# Tuning a minibinder against ribosomal protein uL22

The target was large ribosomal subunit protein uL22 from Petrotoga mobilis.

Target sequence: MATNTNVSRVQEDGRKVKRSVYHRMRKEKEASEPIVEARAVTKYVRISPRKARSMANSIRNKDISEALQILTFSPKKSARILYKTLMSAIANAENNFGLNAENLYVSEIMVNEGPRLKRLWPRSHGRADILQKRMSHIYITVRDKSADK

Starting binder sequence: SDLDKMSKEELEELVEEKEEEQNRAMEELKELSKKSGGNPGIIKTILELADELNEEAKKASDVESLKIMIEIYRFFIEVLESMIEELKESQ

Predicted structure:
């Protein structure tokens, strides 16, 4: 007996359209709307979420010019990592969606906690300790300012 | 790290070397951008930041400020060089 629950769930209670058709209609509508934002993600970054969030707060809602300035002039490792992720988001906006970098701002930035990495720390007399290194997942979204007004 | 071993005078000299290194990278980026038919908005922003870095470096007068400026220069020169590499590969 073929138990294709996806097929039966697709022809749901609506008696109007299948769920798969509905989802395709939604995607086609969304594809026809102008693209006004782009995102980049950097996962498994070896920096604590607290440090990454502190830097993230300084650039949230800033124009990309001001955000890049803040990140460039900070010597912190978190600034370097956020810089790379931000540049990736800007490149996605320009290359994939044709957005103008001059009109972009950091509309969303999220830092999620990643897994912890255990490392052996050499000590004298042939001993070693276990150190846990925190990691982060960083998400940056840039958005066209003109789309908000 | 390696900067902790340097005298103030050595740090000042290194800041000048980094400024010159950055300026050479900026000129190369400008030239490559012209060959590609213009100066895309992000390249303009990066070049403006490089100019701001040069101005901020002139304000650095103590050992700690000099070390910070050198670290920022090292990072930003890598940024400029990466952009230069991308433009060369696209041409």
């Amino acid at each position: 007996m073929a138990t294709n629950t996806n097929v039966s769930r697709v022809q749901e209670d609506g008696r109007k359209v299948k769920r798969s058709v509905y989802h395709r209609m939604r995607k086609e509508k969304e594809a026809s709307e102008p693209i006004v934002e782009a995102r980049a993600v950097t996962k498994y970054v070896r920096i604590s979420p607290r440090k990454a969030r502190s830097m993230a707060n300084s650039i949230r809602n800033k124009d990309i010019s001001e955000a890049l300035q803040i990140l460039t002039f900070s010597p912190k490792k978190s600034a370097r990592i956020l810089y790379k992720t931000l540049m990736s988001a800007i490149a996605n906006a320009e290359n994939n969606f044709g957005l103008n970098a001059e009109n972009l701002y950091v509309s969303e930035i999220m830092v999620n906690e990643g897994p912890r990495l255990k490392r052996l720390w050499p000590r004298s007399h042939g001993r070693a300790d276990i150190l846990q290194k925190r990691m982060s997942h960083i998400y940056i979204t840039v958005r066209d300012k003109s789309a908000d007004k | 790290s390696d900067l902790d071993k340097m005298s103030k005078e050595e740090l000042e000299e290194l800041v000048e070397e980094k400024e010159e290194e950055q300026n050479r990278a900026m000129e190369e980026l400008k030239e490559l951008s012209k060959k590609s038919g213009g100066n895309p908005g992000i390249i303009k922003t990066i070049l403006e930041l490089a100019d701001e870095l040069n101005e901020e470096a002139k304000k650095a007068s103590d050992v700690e400020s000099l070390k910070i400026m050198i670290e920022i220069y090292r990072f930003f020169i890598e940024v400029l060089e990466s952009m230069i590499e991308e433009l060369k590969e696209s041409q």

Every structure and binding effect described here was predicted by computer rather than measured.

## 1. I to E at position 46

The first trial changed I to E at position 46, in the binder's second helix, and predicted affinity fell sharply. The isoleucine had only grazed target Y83, yet with glutamate the binder could not be placed reliably. A charge was probably costly so close to a hydrophobic surface. The starting design remained the running best.

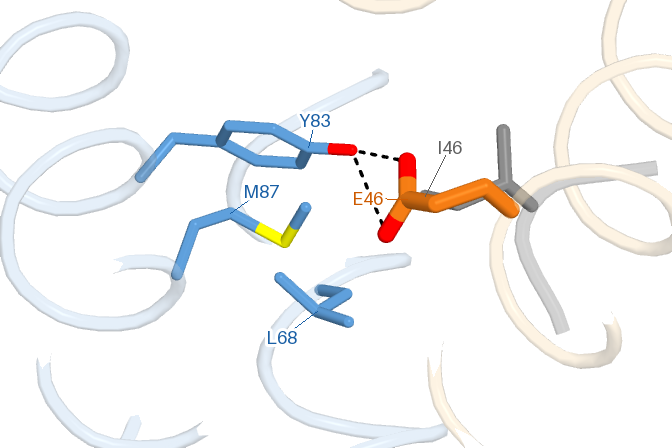
I to E at position 46, with the old side chain in gray, the new one in orange, and target L68, Y83 and M87 in blue. The close-ups each come from a single predicted structure, whose polar contacts are dashed; the text counts only contacts that most of the models share.

## 2. I to Y at position 46

What about an aromatic ring? The substitution of I to Y at position 46 also scored far below the running best. The light touch on target Y83 again gave way to an uncertain complex. Since tyrosine is uncharged, the pair of results suggested that size and shape mattered here as well as polarity.

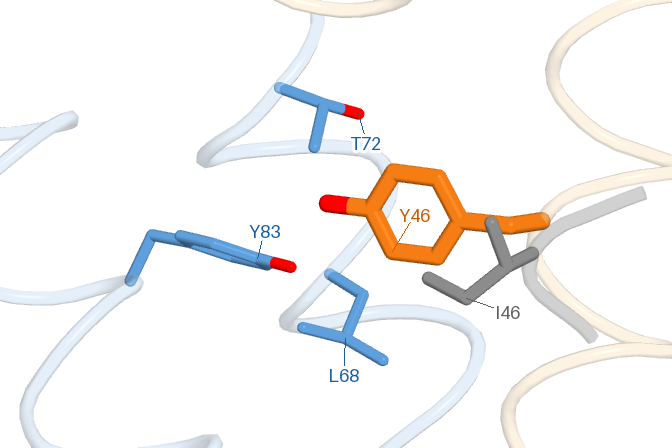
I to Y at position 46, with target L68, T72 and Y83.

## 3. I to W at position 72

Over on the third helix, I to W at position 72 was predicted to be strongly deleterious. The isoleucine had rested against target T72 and F73, whereas the variant found no dependable binding arrangement. The much larger indole ring may have kept the surfaces apart.

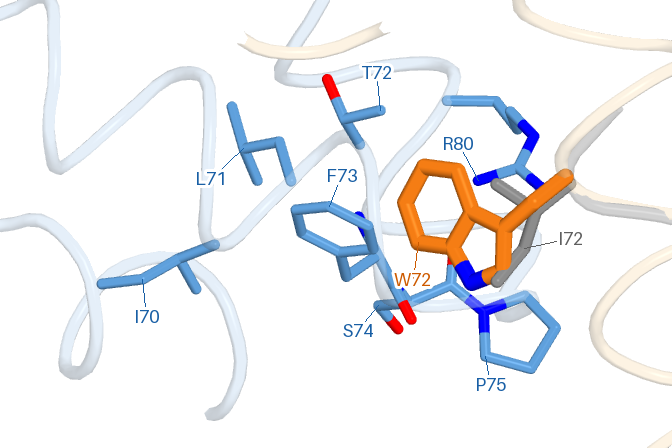
I to W at position 72, overlaid on the earlier design's pose, with target residues including T72, F73, P75 and R80.

## 4. Aromatic substitutions at positions 42, 45, 56 and 75

This trial combined I to Y at position 42, T to Y at position 45, E to W at position 56 and F to Y at position 75. It underperformed badly in silico.

On the second helix, binder I42 had met target M87, I90 and E94, binder T45 had met target S65, and binder E56 target F73. On the third, F75 had lain against target R80 and Y83. Afterward, no trustworthy complex emerged. Crowding was plausible, but no single substitution could be blamed.

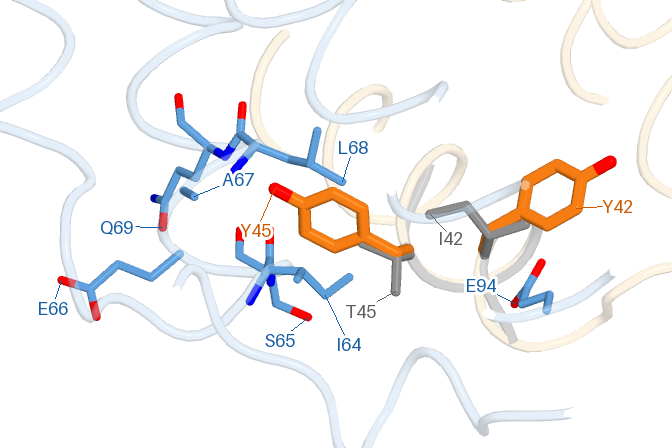
I to Y at position 42 and T to Y at position 45, overlaid on the earlier pose, with target residues including I64, S65, L68 and E94.

## 5. I to W at position 42

With only I to W at position 42, the design was expected to be a far weaker binder. Isoleucine had fitted against target M87, I90 and E94, but tryptophan left the binder's placement unresolved. Hydrophobic character alone was apparently not enough for a site with limited room.

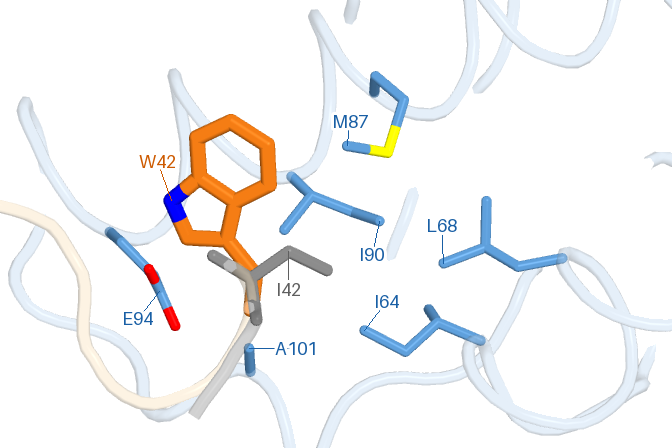
I to W at position 42, with target residues including M87, I90 and E94.

## 6. G to Y at position 41

One residue earlier in the second helix, G to Y at position 41 was predicted to be neutral. Glycine had scarcely reached target E102, while tyrosine lay against both A101 and E102. Binder N39 gained a hydrogen bond to target E94, and binder I42 reached target A101. However, binder E56 and I72 lost their respective contacts with target F73 and T72. Gains and losses may have cancelled, and the substitution was not kept.

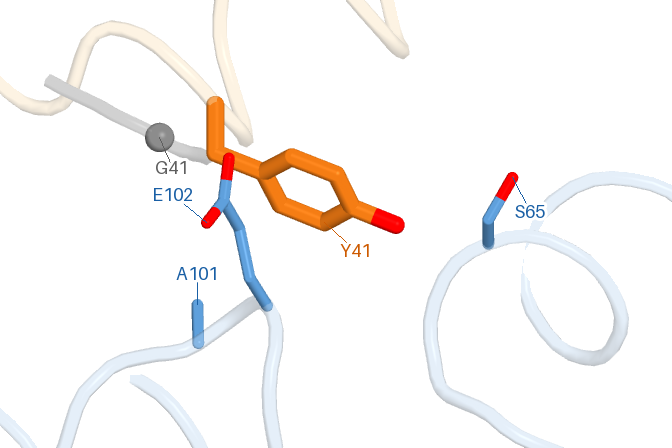
G to Y at position 41, with target S65, A101 and E102.

## 7. I to L at position 42

Next came I to L at position 42, and predicted affinity rose. Leucine kept the packing against target M87 and I90, while the contact with E94 became a backbone hydrogen bond. Binder G41 also gained a backbone hydrogen bond to that glutamate, and binder T45 reached target I64.

Why would an isomer matter? Leucine branches farther from the backbone and suits helices well, so it may have let this end settle without the bulk of tryptophan. This variant became the running best.

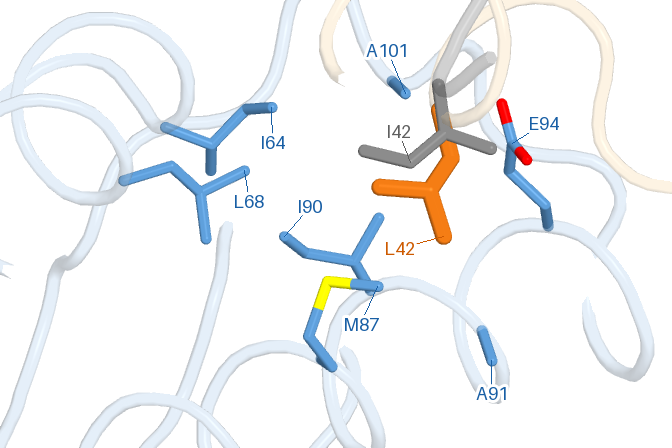
I to L at position 42, with target residues including I64, M87, I90 and E94.

## 8. Basic substitutions at positions 49, 52, 72 and 79

Together, L to K at position 49, E to K at position 52, I to R at position 72 and V to R at position 79 scored far below the running best.

On the second helix, L49 had covered target L68 and Q69, and binder E52 had hydrogen-bonded to that glutamine. On the third, I72 had met target T72 and F73, and binder V79 target Y83. The binder now sat differently, with none of the new residues in stable contact. Burying so much positive charge was probably unfavorable, though the individual effects could not be separated.

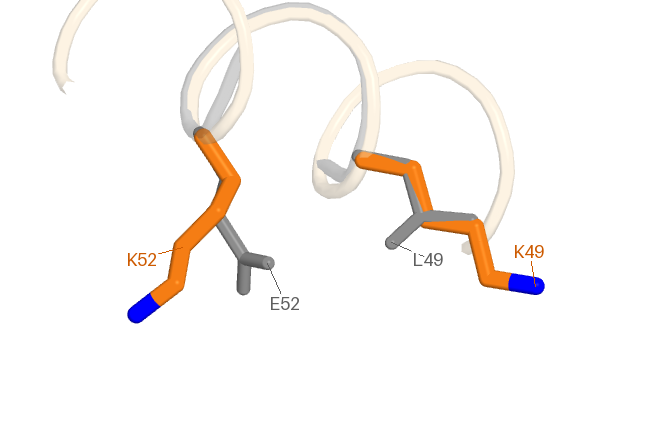
L to K at position 49 and E to K at position 52, with the old binder overlaid on the new pose and no target residue near enough to draw.

## 9. Substitutions at positions 42, 52, 75 and 76

Predicted affinity fell steeply with L to N at position 42, E to T at position 52, F to E at position 75 and F to V at position 76. The original residues had engaged a broad stretch of the target: leucine at M87, I90 and E94, glutamate at Q69, and the phenylalanines at R80, Y83 and T72. The variant could not be docked convincingly. Lost hydrophobic packing was a likely cause, but only the whole set was tested.

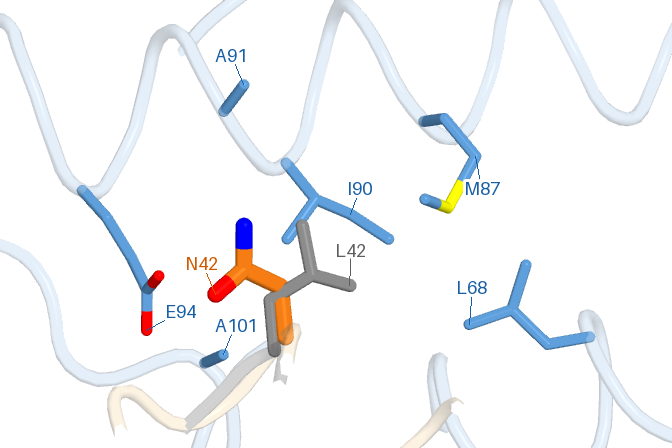
L to N at position 42, overlaid on the earlier pose, with target residues including M87, I90 and E94.

## 10. E to R at position 48

A charge reversal on the second helix, E to R at position 48, scored level with the running best. Glutamate had made no lasting contact, whereas arginine hydrogen-bonded to target S65. Meanwhile, binder G41 lost its backbone bond to target E94, and binder T45 left target I64. The new bond perhaps only offset those losses, and the running best was unchanged.

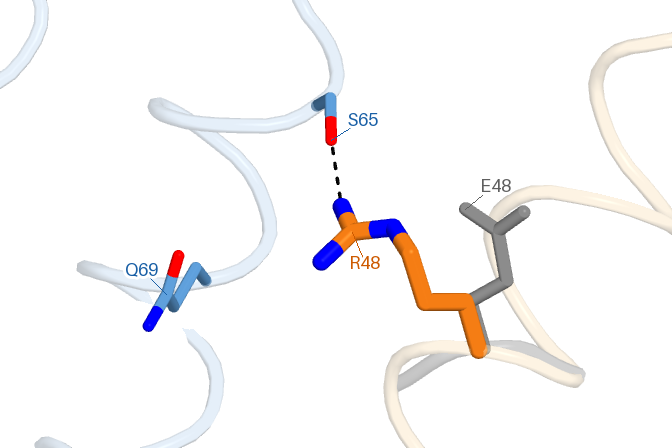
E to R at position 48, with target S65 and Q69.

## 11. Substitutions at positions 38, 40, 48 and 53

This trial joined G to Q at position 38 and P to R at position 40, both in a loop, with E to R at position 48 and L to V at position 53 in the second helix. It outperformed the running best in silico, and all four were carried forward.

Neither new loop residue held a stable contact, although the proline had brushed target E94. Binder R48 again bonded to target S65, and valine, like leucine before it, leaned on target F73. Binder K44 lost a salt bridge to target E102, and binder T45 lost touch with target I64. These contacts did not explain the gain, and R48 alone had been neutral.

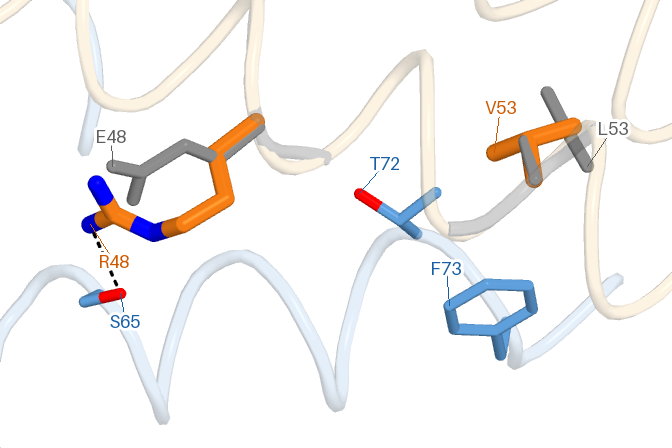
L to V at position 53 and E to R at position 48, with target S65, T72 and F73.

## 12. L to M at position 49

The substitution of L to M at position 49 was predicted to be severely deleterious. Methionine retained leucine's contacts with target L68 and Q69 and even added T72, while binder E52 lost its hydrogen bond to target Q69. Those shifts hardly accounted for so large a fall. Perhaps branched leucine fitted this central site better than a flexible, linear chain.

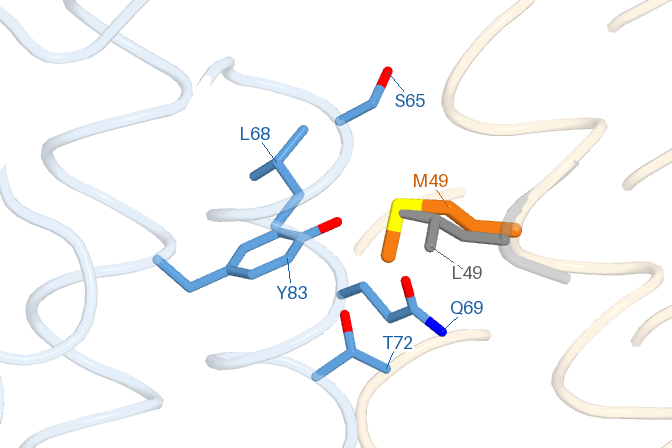
L to M at position 49, with target residues including L68, Q69 and T72.

## 13. T to I at position 45

With T to I at position 45, the design was expected to be a stronger binder, and it became the running best. Threonine had rested on target S65; isoleucine kept that contact and extended to A101 and E102. Binder K44 also regained its salt bridge with target E102. Exchanging a hydroxyl for an ethyl group probably filled the space better while preserving the branched shape.

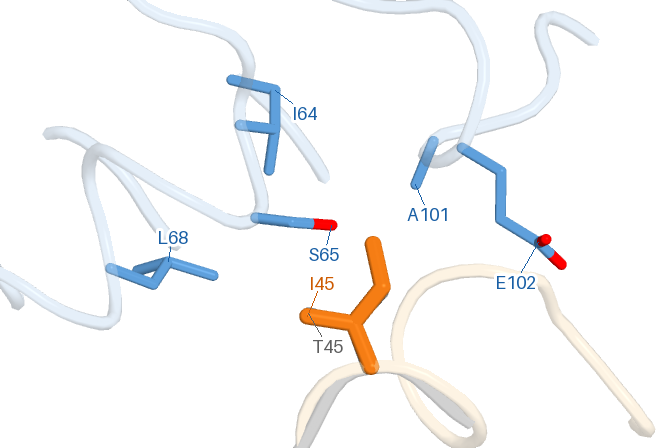
T to I at position 45, with target residues including S65, A101 and E102.

## 14. I to Y at position 68

Back on the third helix, I to Y at position 68 left predicted affinity about the same. Isoleucine had skimmed target P75. Tyrosine packed against it and hydrogen-bonded to the backbone of target F73, while binder I72 picked up target T72. At the interface's edge, such contacts may have been worth little more than contact with water. The tyrosine was not retained.

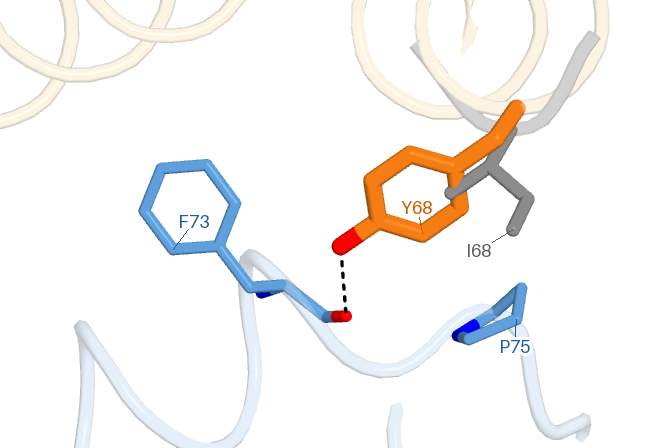
I to Y at position 68, with target F73 and P75.

## 15. F to Q at position 76

Farther along that helix, F to Q at position 76 was predicted to be neutral and was not adopted. Both side chains lay against target T72, suggesting that the ring was dispensable. Binder N39 gained hydrogen bonding to target N95, and binder R40 a backbone bond to target E94, while binder K44 lost its salt bridge with target E102.

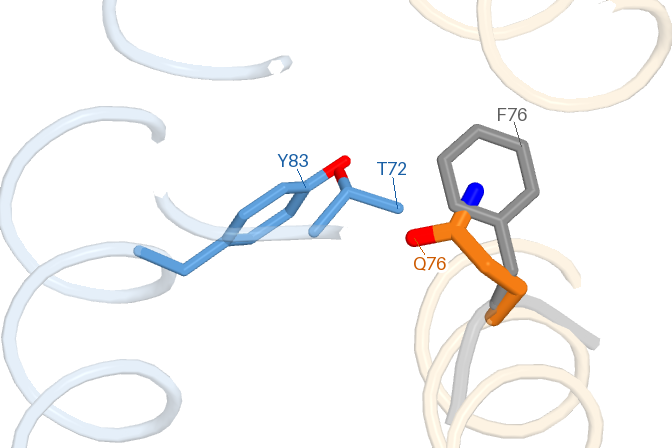
F to Q at position 76, with target T72 and Y83.

## 16. S to E at position 61

The loop substitution of S to E at position 61 scored on a par with the running best, which stayed in place. Neither residue engaged the target consistently, so the added charge presumably faced solvent.

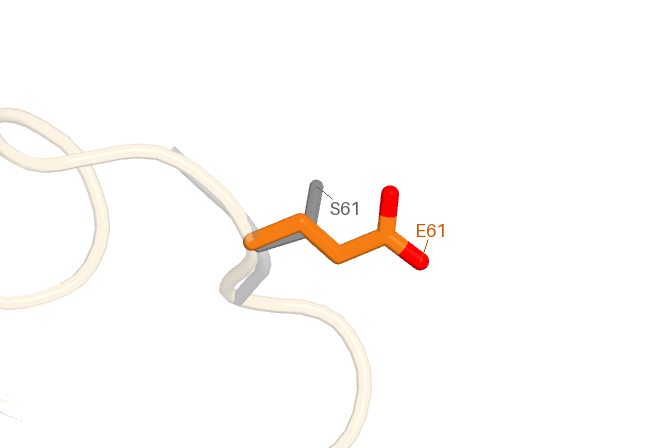
S to E at position 61, with no target residue near enough to draw.

## 17. M to L at position 83

Predicted affinity held roughly steady after M to L at position 83, in the third helix. Either side chain packed against target M87, which suggested some tolerance of shape. Binder E86 gained a hydrogen bond to target N95 without evident benefit, and methionine stayed.

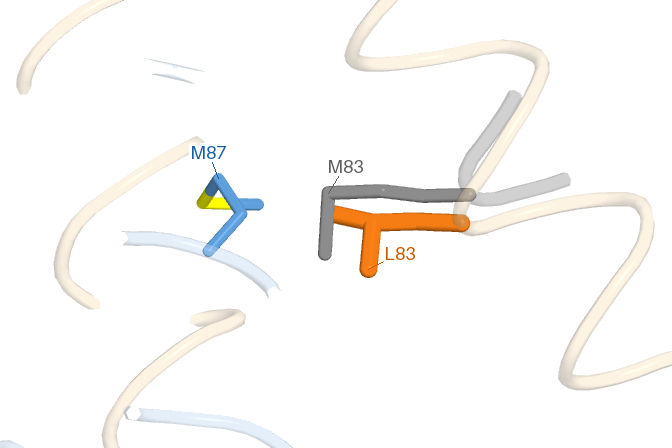
M to L at position 83, with target M87.

## 18. E to M at position 52

On the second helix, E to M at position 52 performed about as well as the running best in silico and was not kept. Glutamate had hydrogen-bonded to target Q69 and leaned on F73, while methionine packed against both. Packing apparently could stand in for that bond, making its loss a doubtful explanation for trial 12.

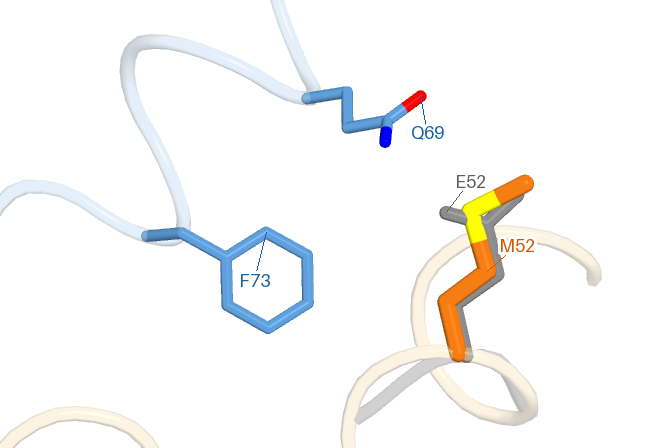
E to M at position 52, with target Q69 and F73.

## The resulting design and the target's preferences

The overall best came from trial 13. It scored far above the start and had a confidently predicted interface. It carried G to Q at position 38, P to R at position 40, I to L at position 42, T to I at position 45, E to R at position 48 and L to V at position 53.

Final binder sequence: SDLDKMSKEELEELVEEKEEEQNRAMEELKELSKKSGQNRGLIKIILRLADEVNEEAKKASDVESLKIMIEIYRFFIEVLESMIEELKESQ

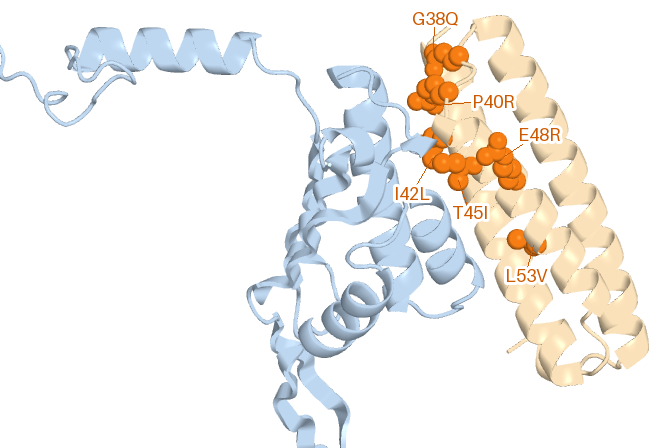
The whole final complex, with the target in pale blue, the binder in pale orange and side chains that differ from the start as orange spheres.

So what did this target want? The predictions favored branched aliphatic side chains along the binder's second helix: L42 against target M87 and I90, I45 against target S65, A101 and E102, and L49 against target L68 and Q69, with binder I46 alongside. From the third helix, I72 met target F73, binder F75 and V79 covered target Y83, and binder M83 met target M87.

Charges lined the rim. In the final model, binder R40 paired with target E94, and binder K44 and R48 with target E102, although none was shown to help alone. Binder positions 41, 52, 61, 68, 76 and 83 each tolerated a substitution without predicted gain.

The predictions argued against tryptophan at binder positions 42 and 72, glutamate or tyrosine at 46, methionine at 49, and clusters of charged, polar or bulky replacements across the binding face. Above all, they favored a close hydrophobic fit from side chains of moderate size.